The target is a carbohydrate-binding domain-containing protein from Balneolaceae.

Target sequence: MKTFYAEDHSIMLIKKTTDFEITGDGTATNWQKTEWVELTQRRNHENTSGLRTKVKVLYSDTGLYVLFHCDDRILNATFTEHFAELWHEDVVEVFLWTDESRPDYFEYELSPLNYELPLIVSNIDGELLHWIPFQNSYHEESDRKTRHKTSIIGGEKASGAEIEGWTAEIFIPFKLLHPLENIYPEPGTRWRANLYRIDYDDGMTPFSWQPYTTNFHDYRNFGTFLFE

Starting minibinder sequence: SDDEDYEFYLEQLEQFFESLGERPDSDISDEKVENAAKHFEKIIEYFLKEASDDDDDEEEFLEYKYTHKGKKKKFRLRLRRKKKR

A model of the two together, with the target as the first chain:
Amino acid sequence: MKTFYAEDHSIMLIKKTTDFEITGDGTATNWQKTEWVELTQRRNHENTSGLRTKVKVLYSDTGLYVLFHCDDRILNATFTEHFAELWHEDVVEVFLWTDESRPDYFEYELSPLNYELPLIVSNIDGELLHWIPFQNSYHEESDRKTRHKTSIIGGEKASGAEIEGWTAEIFIPFKLLHPLENIYPEPGTRWRANLYRIDYDDGMTPFSWQPYTTNFHDYRNFGTFLFE
Amino acid sequence: SDDEDYEFYLEQLEQFFESLGERPDSDISDEKVENAAKHFEKIIEYFLKEASDDDDDEEEFLEYKYTHKGKKKKFRLRLRRKKKR
């Protein structure tokens, strides 16, 4: 049965799954439980290619799964370490504002070369912005650590390569979000959220699920993840 | 190391209050600044405590001076961190 919410582009229904192994290219059958949602190109490059960006989101008892599929022509990513300023090159981004009563949200960035930047952001009325990267206490073996993988379609995994696209598959454990609240969703839970990509084939070309006015930190225009 | 993590997060607190001084024309209320500072403090305190199994805690009393709306202000906090033994 379909409700009015299924046709509201500001709401994404997040379906529950059992935990599964990510591959970087979305081959797990769990992804068949949900549908692609397109991100809209937000700059006046609408005629440049018809590059498409789409995303799937699921959740389990332990965390959020996000899968991006990005059409692309030239891979533009030179950073080779985690916690670089990834937004200066090809990147996908996940923003999770789990508790609207707080001025803080989670921001996650991942490059096509599989380098990540997880942040906690404080944003006071859109006027004061500060962020804290997860750092030295963030361990590969910790059950707080994300799992993330990327895959390149039709070319080399190297900056400057001609490619057809790339995928990013991300698991964000709820335990990572502990500095925030409302972080263990159940059916009916709502998080404010947005999803982004930046492509640099012909200068900066941003994509987003929900529109924004000035920049990606426009939290007032975030959409809603509605957990089923 | 734990000491490097501690200094890193203290630096984040300092940078947060410095950014207030960089926006002298902001109309953010004093109450919102105070609330945000308290949330930020709790986030940092969480990170500082996460990696320790020590039974001992120590308190560090910190005072940050900042400027907001052209007025000098102070924010005081107690920061618990776990000792290494």
């Amino acid at each position: 049965m379909k409700t009015f919410y299924a046709e509201d582009h500001s709401i994404m229904l997040i379906k529950k799954t059992t935990d599964f192994e990510i591959t970087g290219d979305g081959t797990a059958t769990n992804w068949q439980k949900t549908e692609w949602v397109e991100l809209t190109q937000r700059r006046n490059h609408e005629n440049t290619s018809g590059l498409r960006t789409k995303v799937k989101v699921l959740y389990s008892d332990t965390g959020l799964y996000v899968l991006f599929h990005c059409d692309d022509r030239i891979l533009n990513a030179t950073f080779t370490e985690h916690f670089a300023e990834l937004w200066h090159e090809d990147v996908v981004e996940v923003f999770l504002w789990t508790d609207e009563s707080r001025p803080d949200y989670f921001e996650y960035e991942l490059s096509p070369l599989n380098y990540e930047l997880p942040l906690i952001v404080s944003n006071i009325d859109g006027e004061l912005l500060h962020w804290i990267p997860f750092q030295n206490s963030y361990h590969e073996e910790s059950d707080r650590k994300t799992r993330h993988k990327t895959s390149i379609i039709g070319g080399e995994k190297a900056s400057g390569a001609e490619i057809e696209g790339w995928t990013a598959e991300i698991f964000i454990p709820f335990k990572l979000l502990h500095p925030l609240e409302n972080i263990y969703p159940e059916p009916g839970t709502r998080w404010r959220a947005n999803l982004y990509r930046i492509d640099y084939d012909d200068g900066m070309t941003p994509f987003s699920w929900q529109p924004y006015t000035t920049n990606f930190h426009d939290y007032r225009n975030f959409g809603t993840f509605l957990f089923e | 190391s734990d000491d490097e993590d501690y200094e890193f997060y203290l630096e984040q607190l300092e940078q947060f209050f410095e950014s207030l001084g960089e926006r002298p024309d902001s109309d953010i209320s004093d109450e919102k600044v105070e609330n945000a500072a308290k949330h930020f403090e709790k986030i940092i305190e969480y990170f500082l405590k996460e990696a320790s199994d020590d039974d001992d805690d120590e308190e560090e009393f910190l005072e940050y001076k900042y400027t907001h709306k052209g007025k000098k202000k102070k924010f005081r906090l107690r920061l618990r961190r776990k000792k290494k033994r």

All structures and outcomes here are computed predictions, and none has been measured experimentally.

## Trial 1

F8→L/F47→L lowers predicted affinity relative to the starting sequence, our first working design. F8 in helix 1 rests on target P133 and Q135, and F47 in helix 2 on target F134 and P179. The smaller leucines only graze the target, suggesting that at least one ring supplies useful reach.

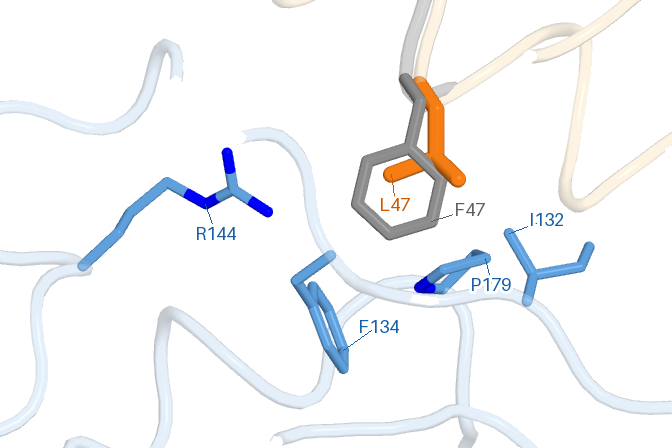
F47→L near target F134 and P179, with the old side chain gray, the new one orange and target residues blue. These views use one predicted model apiece and draw its polar contacts as dashes; only those that persist from model to model count as bonds in the text.

## Trial 2

H39→Y/I43→F, both in helix 2, brings a large predicted loss. H39 lies against target R102 and P103, and I43 against target D104, I120 and P179. The mutant cannot be placed reliably on the target. Crowding is plausible, but either larger side chain could be responsible.

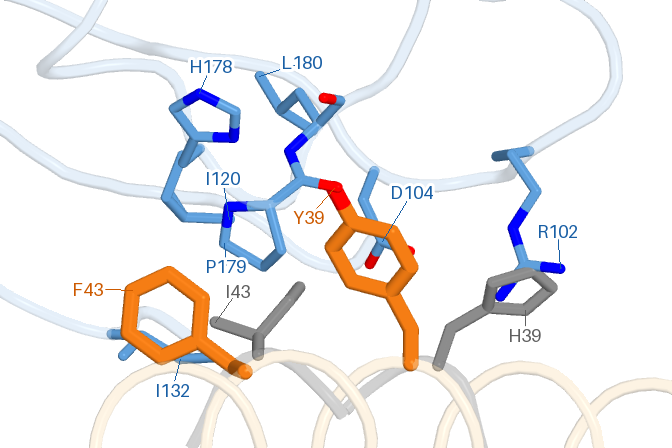
H39→Y/I43→F with target R102, D104, I120 and P179.

## Trial 3

With Y9→P, predicted affinity is far lower. Y9 contacts target I132, whereas the mutant yields no dependable complex. Proline cannot donate a backbone hydrogen bond, so it probably disturbs helix 1 as well as removing the ring.

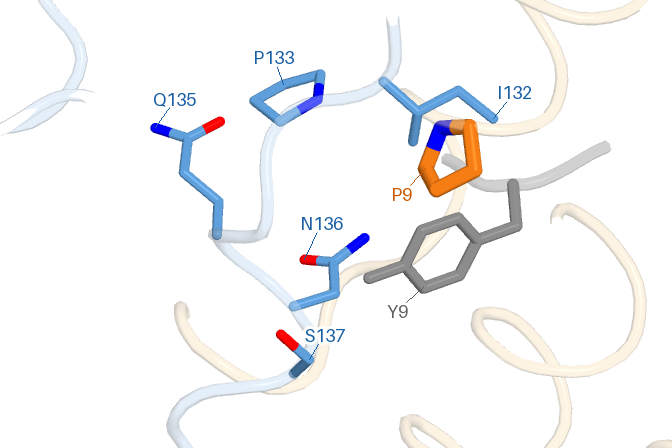
Y9→P with target I132, P133 and N136.

## Trial 4

I43→A/Y46→E also gives a large predicted loss. Both original helix 2 residues touch target P179, with Y46 also covering target H178. No binding arrangement emerges with confidence, but both mutations remove nonpolar surface, a possible cause.

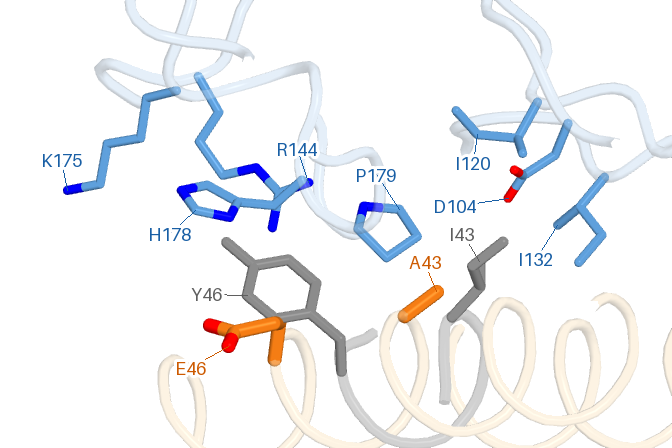
I43→A/Y46→E with target I120, H178 and P179.

## Trial 5

Y46→D alone lowers predicted affinity. Aspartate scarcely reaches target H178 and P179, and binder I44 loses contact with target I132. A broad aromatic face appears to suit this histidine and proline pair better than a short, charged group.

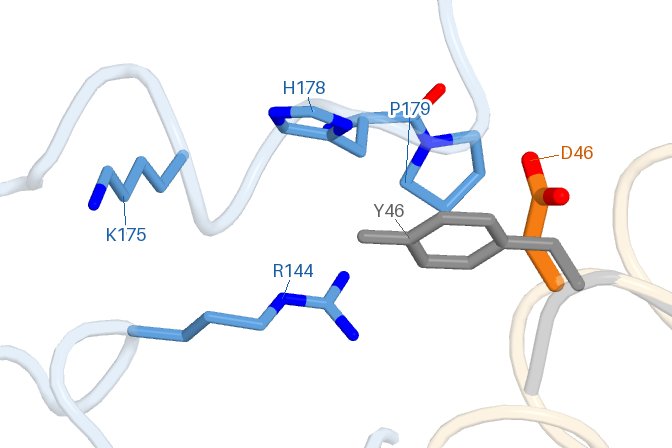
Y46→D with target H178 and P179.

## Trial 6

The result of K32→R/E50→D is a predicted loss. Early in helix 2, arginine keeps lysine's salt bridge to target D125. Farther along, aspartate loses glutamate's bridge to target R144. Being one carbon shorter may explain this, although the two mutations' effects are not separated.

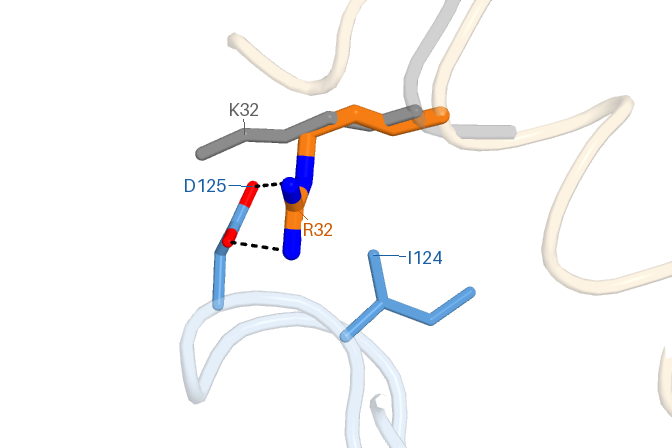
K32→R with target I124 and D125.

## Trial 7

Predicted affinity is lower with Y9→F/Q12→E in helix 1. F9 still meets target I132 and adds target Q135. E12 merely brushes target W131, giving up glutamine's backbone hydrogen bond with target H130 and its packing against I132. Position 12 is thus the likelier source of the loss.

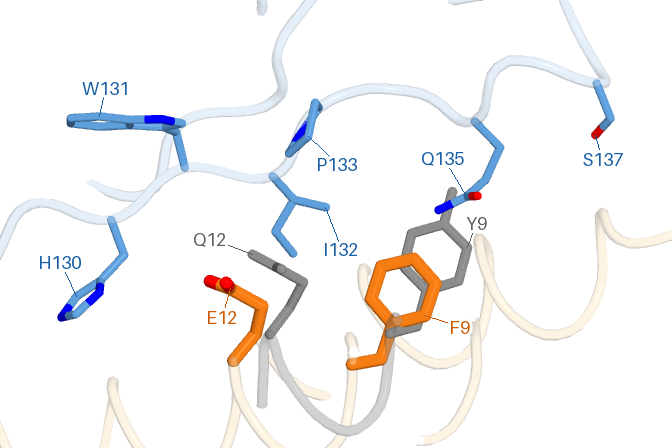
Y9→F/Q12→E with target H130, W131, I132 and Q135.

## Trial 8

D5→F/F40→I leaves predicted affinity about unchanged and is not kept. In helix 1, F5 retains target N136 and adds S137. In helix 2, F40 spans target S122, H130 and I132, while isoleucine reaches only H130. The effects may cancel, or both may be small.

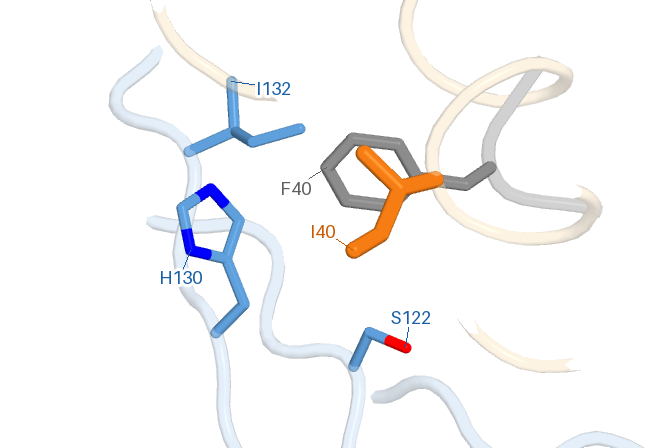
F40→I with target S122, H130 and I132.

## Trial 9

A large predicted loss follows R23→N/F47→W. R23 in helix 1 hydrogen-bonds to the backbone of target E127, and F47 sits against target F134 and P179. Asparagine may be too short or tryptophan too bulky, but the mutant's placement is too uncertain to tell.

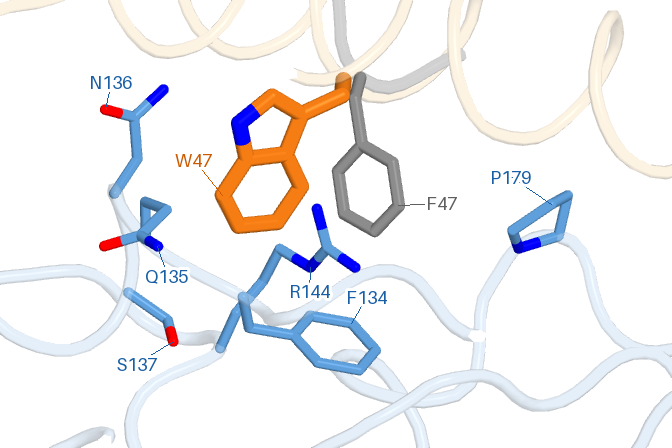
F47→W with target F134, R144 and P179.

## Trial 10

K32→R/F40→L lowers predicted affinity. R32 again bridges to target D125. L40 keeps target H130 and I132 but loses S122, and binder E50 loses its bridge to target R144. Leucine may cover these target strands less well, though K32→R could also contribute.

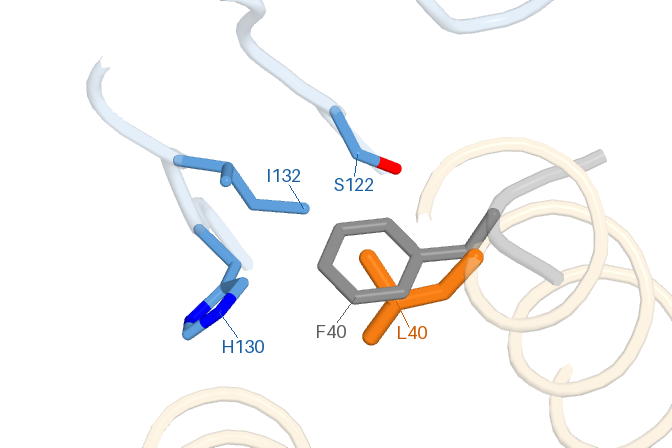
F40→L with target S122, H130 and I132.

## Trial 11

P24→D gives a predicted gain and enters the working design. Neither residue at this loop position steadily touches the target. Nearby, binder F16 and L20 gain packing against target L129, and binder S19 hydrogen-bonds to its backbone, while some contacts with target E127 and L128 disappear. Removing the rigid proline may let the end of helix 1 settle differently.

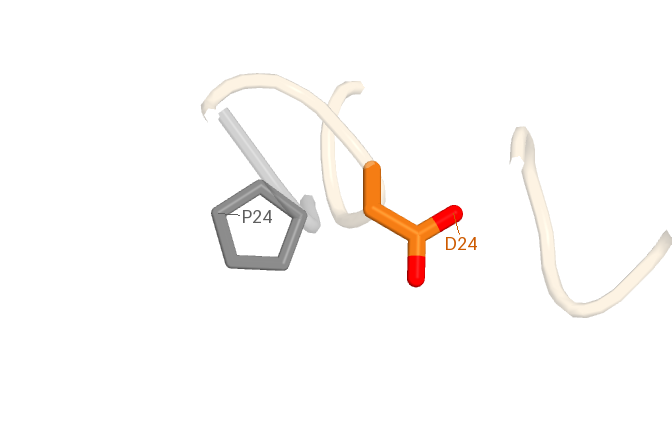
P24→D, with no target residue close enough to draw.

## Trial 12

With L20→Y/R23→V, predicted affinity is far below that of the new working design. Position 20 shifts from target L129 to L128. Valine loses arginine's salt bridge to target E127, its hydrogen bond to the L128 backbone and its packing on L129. Binder Q12, Q15 and F16 also lose contacts, suggesting that helix 1 is unsettled.

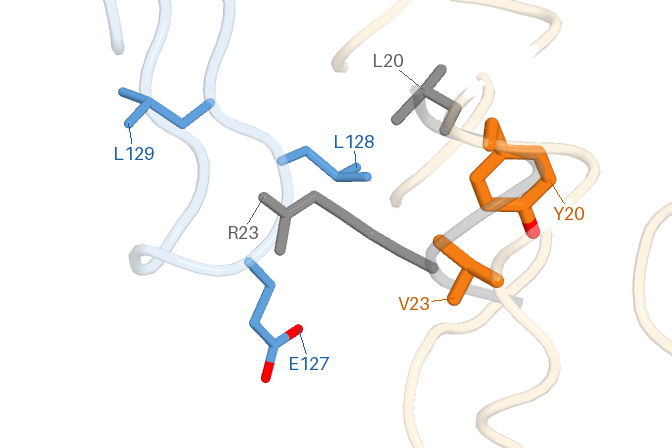
L20→Y/R23→V with target E127, L128 and L129.

## Trial 13

S19→F/A36→T produces a predicted loss. F19 lies against target L128 and L129 but lacks serine's hydrogen bond. In helix 2, T36 retains target I124 and adds P103. Meanwhile, binder Q12 loses its hydrogen bond to target H130, and binder Q15 and F16 lose packing. The added bulk seems to displace more useful interactions.

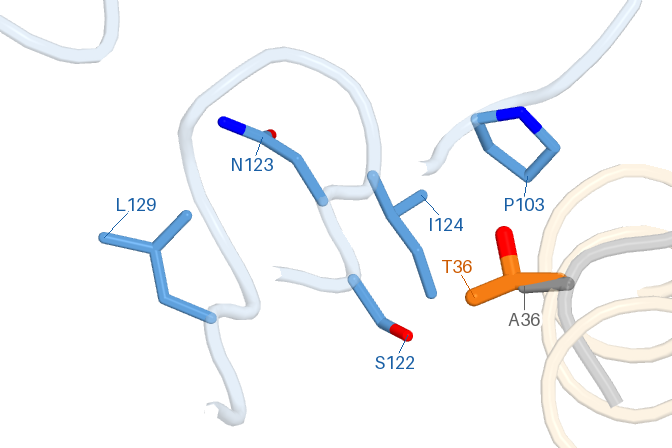
A36→T with target P103 and I124.

## Trial 14

Predicted affinity is higher with L10→K/I43→T, and both mutations are carried forward. Position 10 in helix 1 has no steady target contact before or after. Threonine, branched like isoleucine but smaller and more polar, keeps target I120 and P179 while leaving D104. Binder D5 gains a hydrogen bond to target N136, and binder F47 reaches target I132, although binder R23 loses polar contacts. The helices may sit better, but neither mutation can be credited alone.

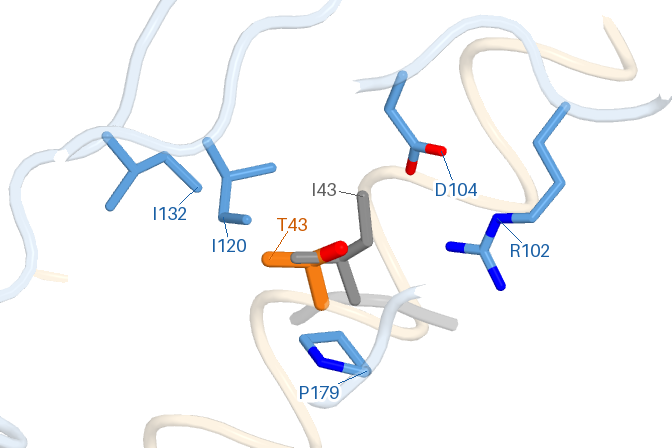
I43→T with target D104, I120 and P179.

## Trial 15

E50→V causes a large predicted loss. In this working design, E50 only skims target S137 and R144, and the mutant has no reliable placement. Attraction between the acid and target R144 may still matter, but such faint contacts do not explain the size of the loss.

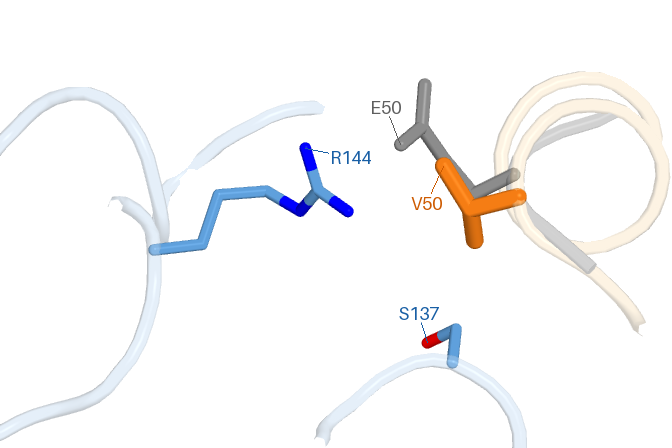
E50→V with target S137 and R144.

## Trial 16

Q12→H/D27→K raises predicted affinity, and the pair joins the working design. H12 preserves the hydrogen bond to target H130 and adds packing against target I132, as suits a polar ring. Loop position 27 makes no steady contact either way, though its charge reversal could contribute. Elsewhere, binder H39 gains a hydrogen bond to target R102, while binder T43 leaves target P179.

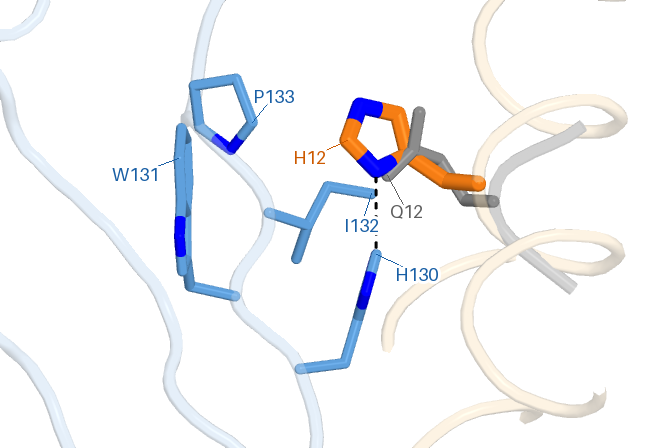
Q12→H with target H130, W131 and I132.

## Trial 17

H39→Y leaves predicted affinity essentially level and is not adopted. Tyrosine keeps the packing against target R102 and P103 but loses the hydrogen bond to R102, which therefore seems dispensable. This points toward I43→F as the problem in trial 2, although the surrounding sequence now differs.

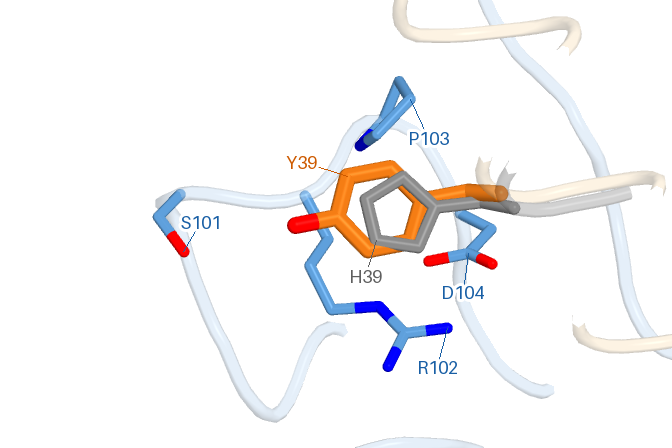
H39→Y with target R102 and P103.

## The final design

The best design carries L10→K/Q12→H/P24→D/D27→K/I43→T, and its predicted affinity is far higher than at the start.

Final sequence: SDDEDYEFYKEHLEQFFESLGERDDSKISDEKVENAAKHFEKTIEYFLKEASDDDDDEEEFLEYKYTHKGKKKKFRLRLRRKKKR

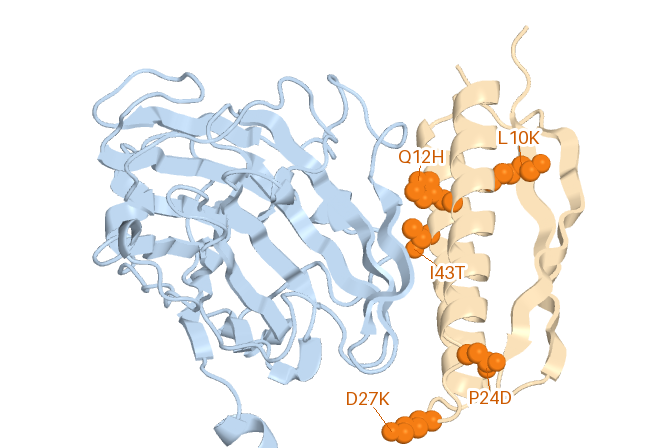
The final complex, with the target pale blue, the binder pale orange and side chains that differ from the start as orange spheres.

The predictions favor two helices covering the target's nonpolar strand residues I120, I124, L129 and I132. Binder aromatics F8, Y9, F16, F40, Y46 and F47 supply much of the packing on and around this surface. Leucine at 20 and a modest, branched residue such as threonine at 43 complete the patch.

Around it, the favored binder has polar groups with suitable reach: histidine at 12 for target H130, serine at 19 for the target L129 backbone, and R23, K32 and E50 for salt bridges to target E127, D125 and R144, respectively. Aspartate is preferred over proline at binder loop position 24, even without direct contact.

The predictions argue against proline at binder position 9, aspartate at 46 and valine at 50. With less certainty, because the mutations come in pairs, they also discourage shortening R23 or E50, adding bulk at 19, 20 or 36, placing alanine or phenylalanine at 43, and replacing F47 with leucine or tryptophan.